Nanobody variants against Immunity protein 35

The target is Immunity protein 35, possibly a single domain of it: MVTIQEARSLLEQYFVSHPPAISGELYIAPEWYEDASDFLPVWGAREFLVDGREAFARWDNRVIFIDKQTGEVHEGMRNLHVKKVNAMSQVAAPVN

The starting nanobody, numbered sequentially like the target and not by an antibody scheme, is: EVQLVESGGGLVQAGGSLRLSCVASGINSRIIVMAWYRQPPGNERDWVATIGLIGSSYADSVKGRFTVSRDNAKNTLYLQMNSLEPEDTATYYCWDGFFHIWGQGTLVTVSS

All structures here are computed, and every statement about binding is a prediction from a modeled interface, not a measurement.

Binding by the variant with I to G at position 32 and F to R at position 98 is predicted to fall far behind that of the parent, meaning the best design so far. In the parent, CDR1 residue I32 and CDR3 residue F98 both lie against target Y33 and V42, and F98 also reaches target L40. The variant has no reliable pose. Removing one hydrophobic side chain and making the other charged probably leaves this patch poorly covered.

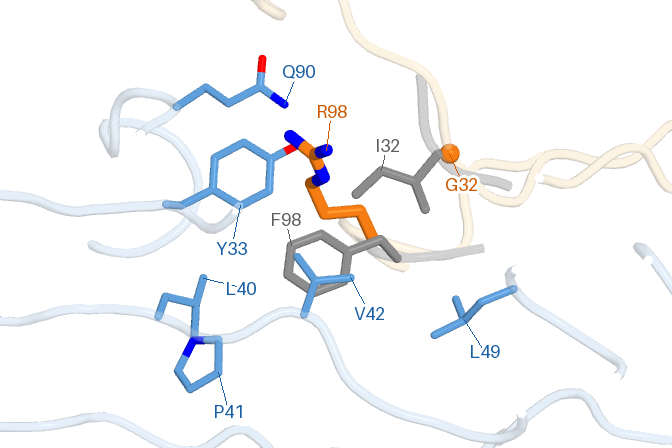
I to G at 32 and F to R at 98, overlaid on the parent's pose near target Y33 and V42, with old side chains gray, new ones orange and target residues blue. In every panel, a dashed line is a polar contact in that particular model; only those that persist from model to model count as bonds in the text.

Next come T to H at position 50 and G to V at position 97, and modeled binding worsens sharply. In CDR2, H50 trades threonine's contact with target G52 for target F48 and E54. In CDR3, V97 presses against target F48, which glycine only grazes. But binder W95 loses target F48 and binder Y37 loses target W59, suggesting that the added bulk displaces useful aromatic contacts.

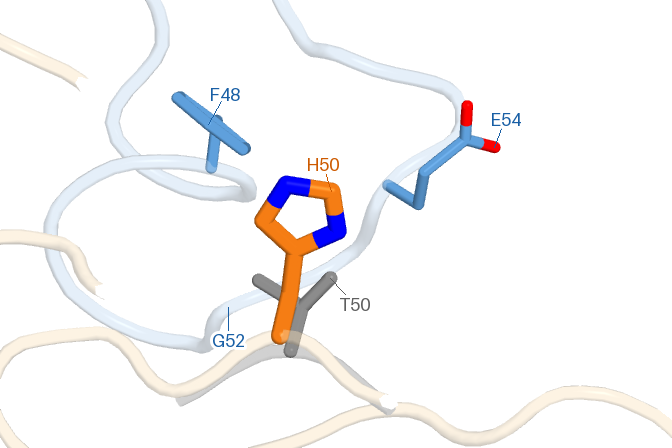
T to H at 50, with target F48, G52 and E54.

In terms of binding the target, G to F at position 52, G to S at position 55 and S to N at position 57 presumably make the binder far inferior to the parent. No dependable pose emerges. The parent's G52 sits close to target F48, L49 and V50, while its G55 and S57 hydrogen-bond to the target backbone. A phenyl ring may not fit so tight an approach, though any of these CDR2 mutations could be responsible.

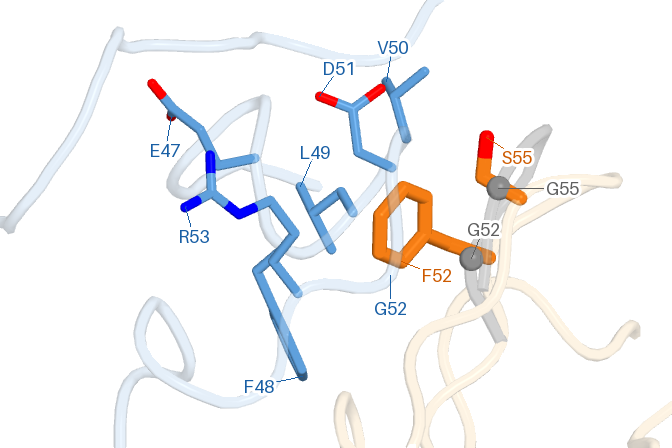
G to F at 52 and G to S at 55, overlaid on the parent's pose beside target F48 through G52.

For G to H at position 52, G to Y at position 97 and F to Y at position 98, the affinity prediction is a steep decline from the parent. The model cannot place this variant with confidence. Both glycines lie next to target F48, where rings may crowd the interface, and Y98 adds a hydroxyl to a side chain that occupies a largely hydrophobic patch.

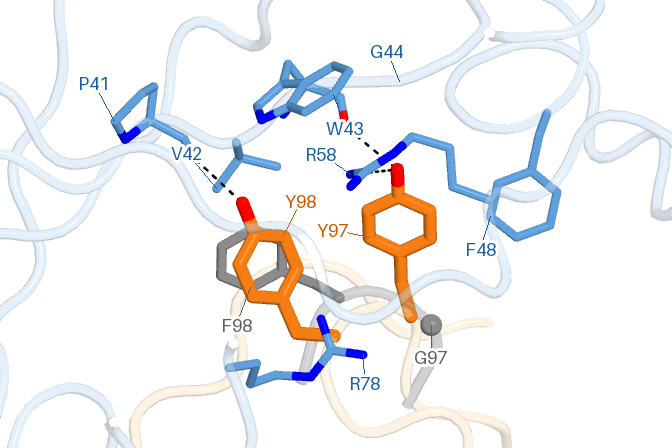
G to Y at 97 and F to Y at 98, with target V42, F48 and R78.

Binding by the variant with G to R at position 55, F to I at position 98 and F to R at position 99 is predicted to surpass that of the parent. R55 keeps glycine's backbone hydrogen bond with target V50 and adds a salt bridge to target D51. I98 gives up target L40 but retains Y33, V42 and the hydrogen bond from its backbone to target R78. R99 rests against target Y33 and V85 as phenylalanine does, presumably through its long aliphatic stem. Elsewhere, binder V2 gains a backbone hydrogen bond with target N86, and binder S56 loses one with target D51. No mutation can take the credit alone, and all three carry forward in the new parent.

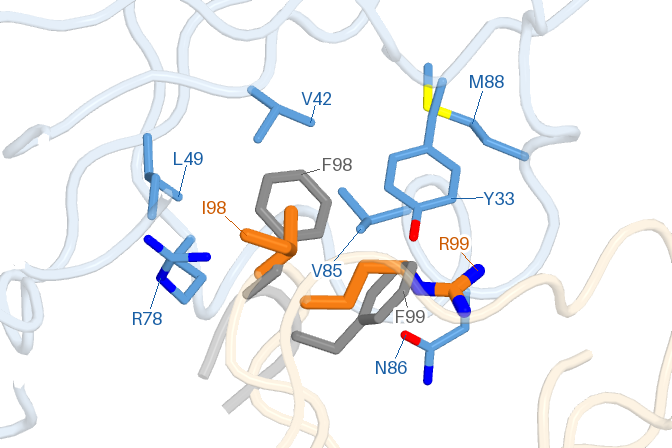
F to I at 98 and F to R at 99, with target Y33, V42, R78 and V85.

With S to Y at position 57 and D to T at position 96, computed binding worsens greatly, and the pose becomes uncertain. The parent's small S57 hydrogen-bonds to the backbone of target D51 and G52, an arrangement tyrosine is unlikely to reproduce. Binder D96 only brushes target Y33, so any cost there may come through the shape of CDR3.

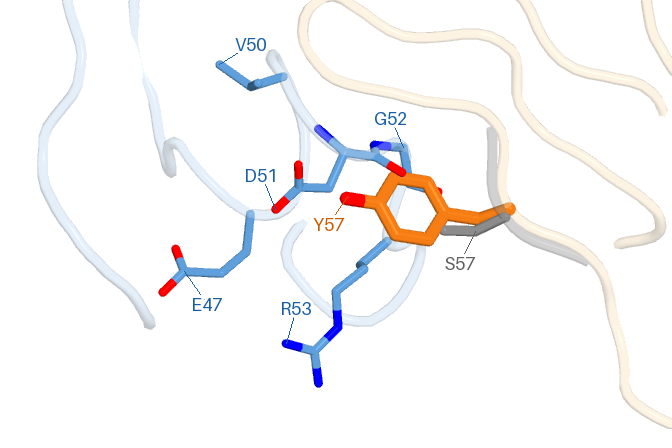
S to Y at 57, overlaid on the parent's pose near target D51 and G52.

As a binder, the variant with S to D at position 56 and R to A at position 99 is expected to be far inferior to the parent. D56, like serine, makes little contact with target D51, but brings a like charge near it. Alanine is too short to keep arginine's contacts with target Y33 and V85, and binder H100 and I101 lose target W59 and N86, respectively. Repulsion and a loosened CDR3 could both contribute.

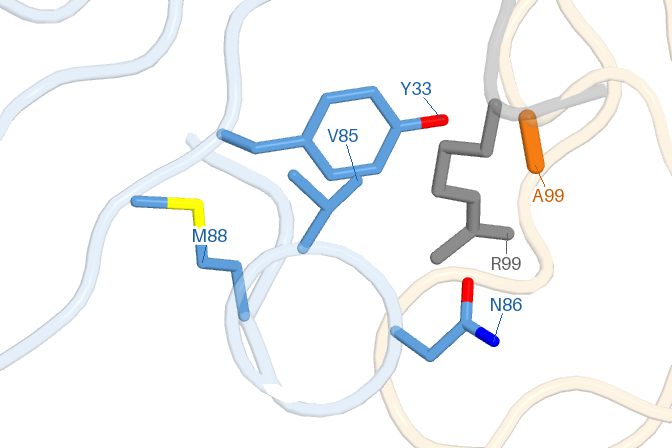
R to A at 99, with target Y33, V85 and N86.

The affinity forecast for R to L at position 30, I to Y at position 32 and R to F at position 55 is a decline from the parent. L30 contacts target E31, Y33 and Q90, while Y32 shifts from target E31 and Y33 to A29, V42 and L49. The salt bridges from binder R30 to target E31 and from binder R55 to target D51 disappear. The new hydrophobic contacts apparently do not make up for what is lost.

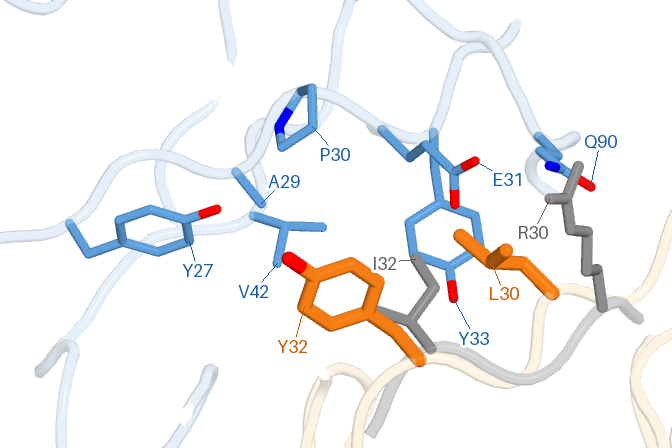
R to L at 30 and I to Y at 32, with target A29, E31, Y33, V42 and Q90.

Binding by the variant with R to N at position 55 and H to N at position 100 is predicted to resemble that of the parent, which is retained. N55 replaces the salt bridge to target D51 with a hydrogen bond and keeps the backbone bond with target V50. N100 loses histidine's hydrogen bond to the target R58 backbone and most of its contact with target W59 and R78, while binder R99 gains a hydrogen bond to the target M88 backbone. Neither the charge at 55 nor the ring at 100 seems essential, although gains and losses may cancel.

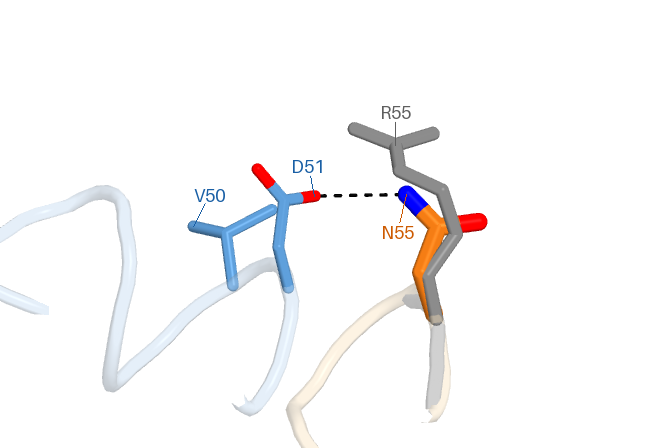
R to N at 55, with target V50 and D51.

When the mutations are I to Y at position 27, N to R at position 28 and D to N at position 96, modeled binding worsens. Y27 settles against target S89, but R28 loses asparagine's hydrogen bond to that residue, and neither R28 nor N96 holds a steady contact. Binder I98, R99 and H100 also lose interactions with target R78, V85 and R58, respectively. Despite new hydrogen bonds elsewhere, CDR3 appears less well seated.

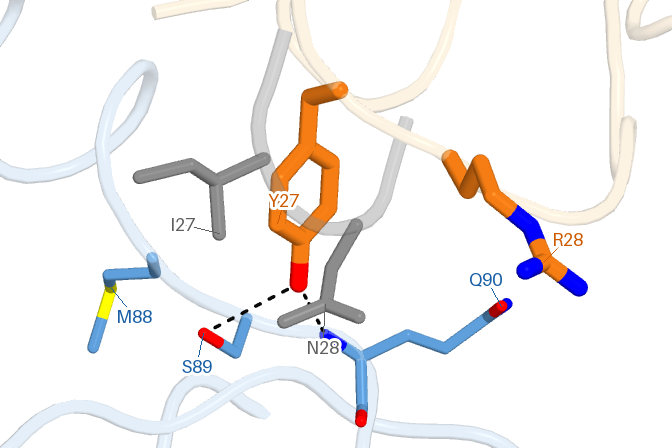
I to Y at 27 and N to R at 28, with target M88, S89 and Q90.

For binding, G to S at position 97 and I to G at position 98 presumably leave the variant far inferior to the parent. S97 makes firmer contact with target F48, but G98 hardly reaches target Y33 and V42 and lacks the backbone bond to target R78. Binder H100 also lets go of target R58 and W59. Emptying the hydrophobic site is a likely cause, though the serine may share the blame.

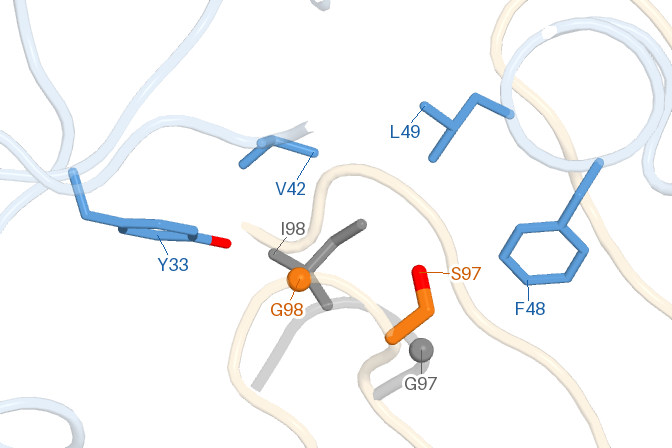
G to S at 97 and I to G at 98, with target Y33, V42 and F48.

Predicted affinity with N to L at position 28 and R to V at position 99 shows a decline from the parent. L28 touches target Q90 in place of asparagine's hydrogen bond to target S89. V99 keeps target V85 but not Y33, and binder H100 again loses target R58 and W59. As with alanine, position 99 may need more reach.

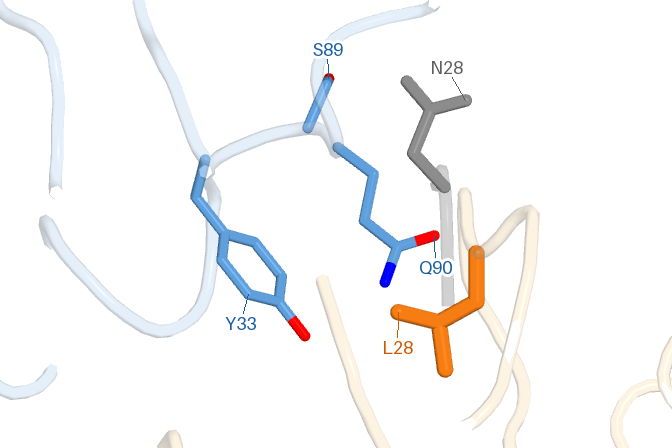
N to L at 28, with target S89 and Q90.

Binding by the variant with D to I at position 96, R to N at position 99 and I to M at position 101 is predicted to trail that of the parent badly. I96 has no lasting target contact. N99 hydrogen-bonds to target N86 but abandons Y33 and V85, while M101 loosens isoleucine's contact with N86. Binder V2 and I98 lose their backbone bonds to target N86 and R78. A new polar contact seems a poor exchange for these losses.

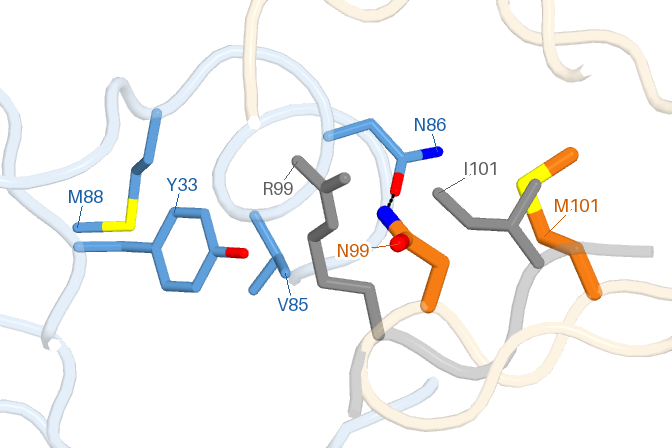
R to N at 99 and I to M at 101, with target Y33, V85 and N86.

Under T to G at position 50, R to I at position 55 and S to N at position 56, computed binding worsens greatly, with no trustworthy pose. Glycine removes the side chain that meets target G52. Isoleucine offers target D51 no polar partner, and its branching may strain a backbone that bonds to target V50. These remain guesses from the parent's structure.

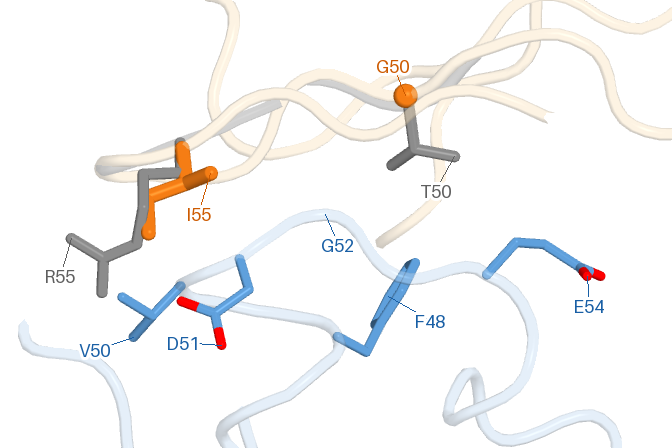
T to G at 50 and R to I at 55, with target V50, D51 and G52.

In terms of target binding, G to Y at position 52, G to N at position 97 and H to F at position 100 are expected to make the binder far inferior to the parent. The pose is unresolved. Phenylalanine cannot make histidine's hydrogen bond to target R58, but the N100 variant manages without it. Crowding at the two glycines beside target F48 is therefore the more plausible explanation.

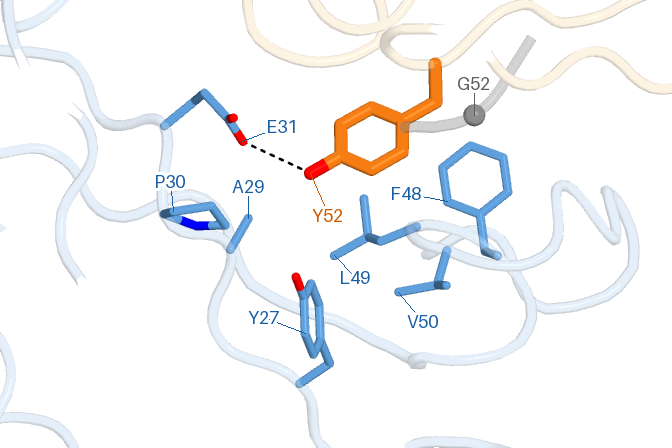
G to Y at 52, with target F48, L49 and V50.

For S to T at position 57, W to M at position 95 and D to V at position 96, the affinity prediction is a large decline from the parent. No convincing pose is found. The parent's W95 spans target F48 and W59 with a broad ring that methionine cannot match. The other two mutations introduce branched side chains at a close backbone contact and within CDR3, and may add to the cost.

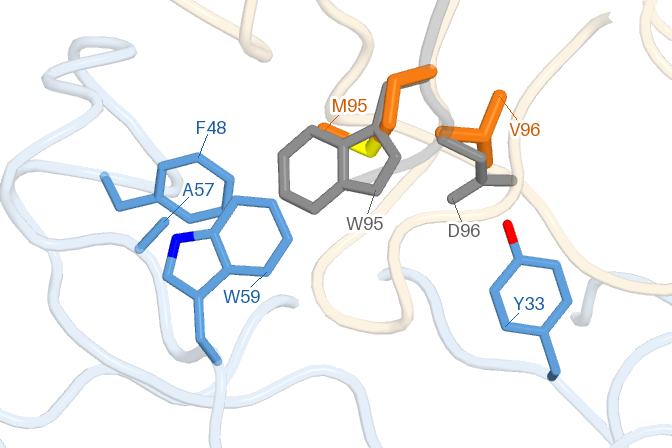
W to M at 95 and D to V at 96, overlaid on the parent's pose near target Y33, F48 and W59.

Binding by the variant with R to K at position 30 and I to E at position 54 is predicted to exceed that of the parent, and both mutations carry forward. K30 loses the salt bridge to target E31 and hydrogen-bonds through its backbone to target Q90. Binder E54 keeps isoleucine's backbone bond and contact with target V50, while binder I98 loses its bond to target R78. These contacts do not explain the gain.

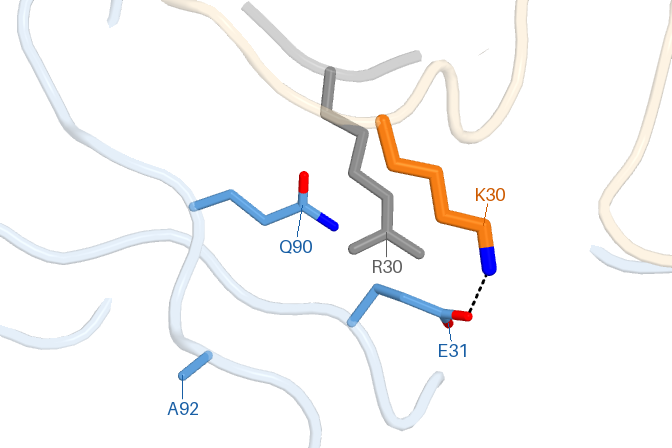
R to K at 30, with target E31 and Q90.

This variant is the best overall and is predicted to bind far better than the starting nanobody, with a confidently modeled interface. It carries K30, E54, R55, I98 and R99: EVQLVESGGGLVQAGGSLRLSCVASGINSKIIVMAWYRQPPGNERDWVATIGLERSSYADSVKGRFTVSRDNAKNTLYLQMNSLEPEDTATYYCWDGIRHIWGQGTLVTVSS

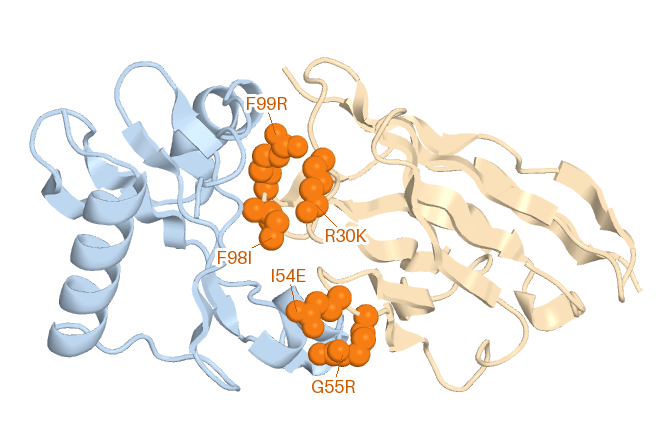
The whole final complex, with the target pale blue, the binder pale orange and side chains that differ from the start as orange spheres.

The predictions favor a binder that covers the target's hydrophobic patches while CDR2 residues 53 to 55 hold backbone hydrogen bonds with target L49 and V50. Target Y33 and V42 suit hydrophobic side chains at binder positions 32 and 98, with isoleucine at both in the best design. Target F48 and W59 are met by binder W95, supported by V33, Y37, H100 and W102. Position 99 appears to need a large side chain, such as arginine or phenylalanine, that spans target Y33 and V85. At position 55, arginine or asparagine provides a polar partner for target D51. Lysine at 30 and glutamate at 54 are favored as a pair, without a salt bridge to target E31.

The predictions disfavor rings at binder G52, any tested replacement of G97, short side chains at 98 or 99, and an acid at 56 beside target D51. Binder T50, S57, W95 and D96 also look best left alone, even though D96 makes little direct contact. Every variant combines mutations, so these preferences are inferred from patterns, and none is isolated.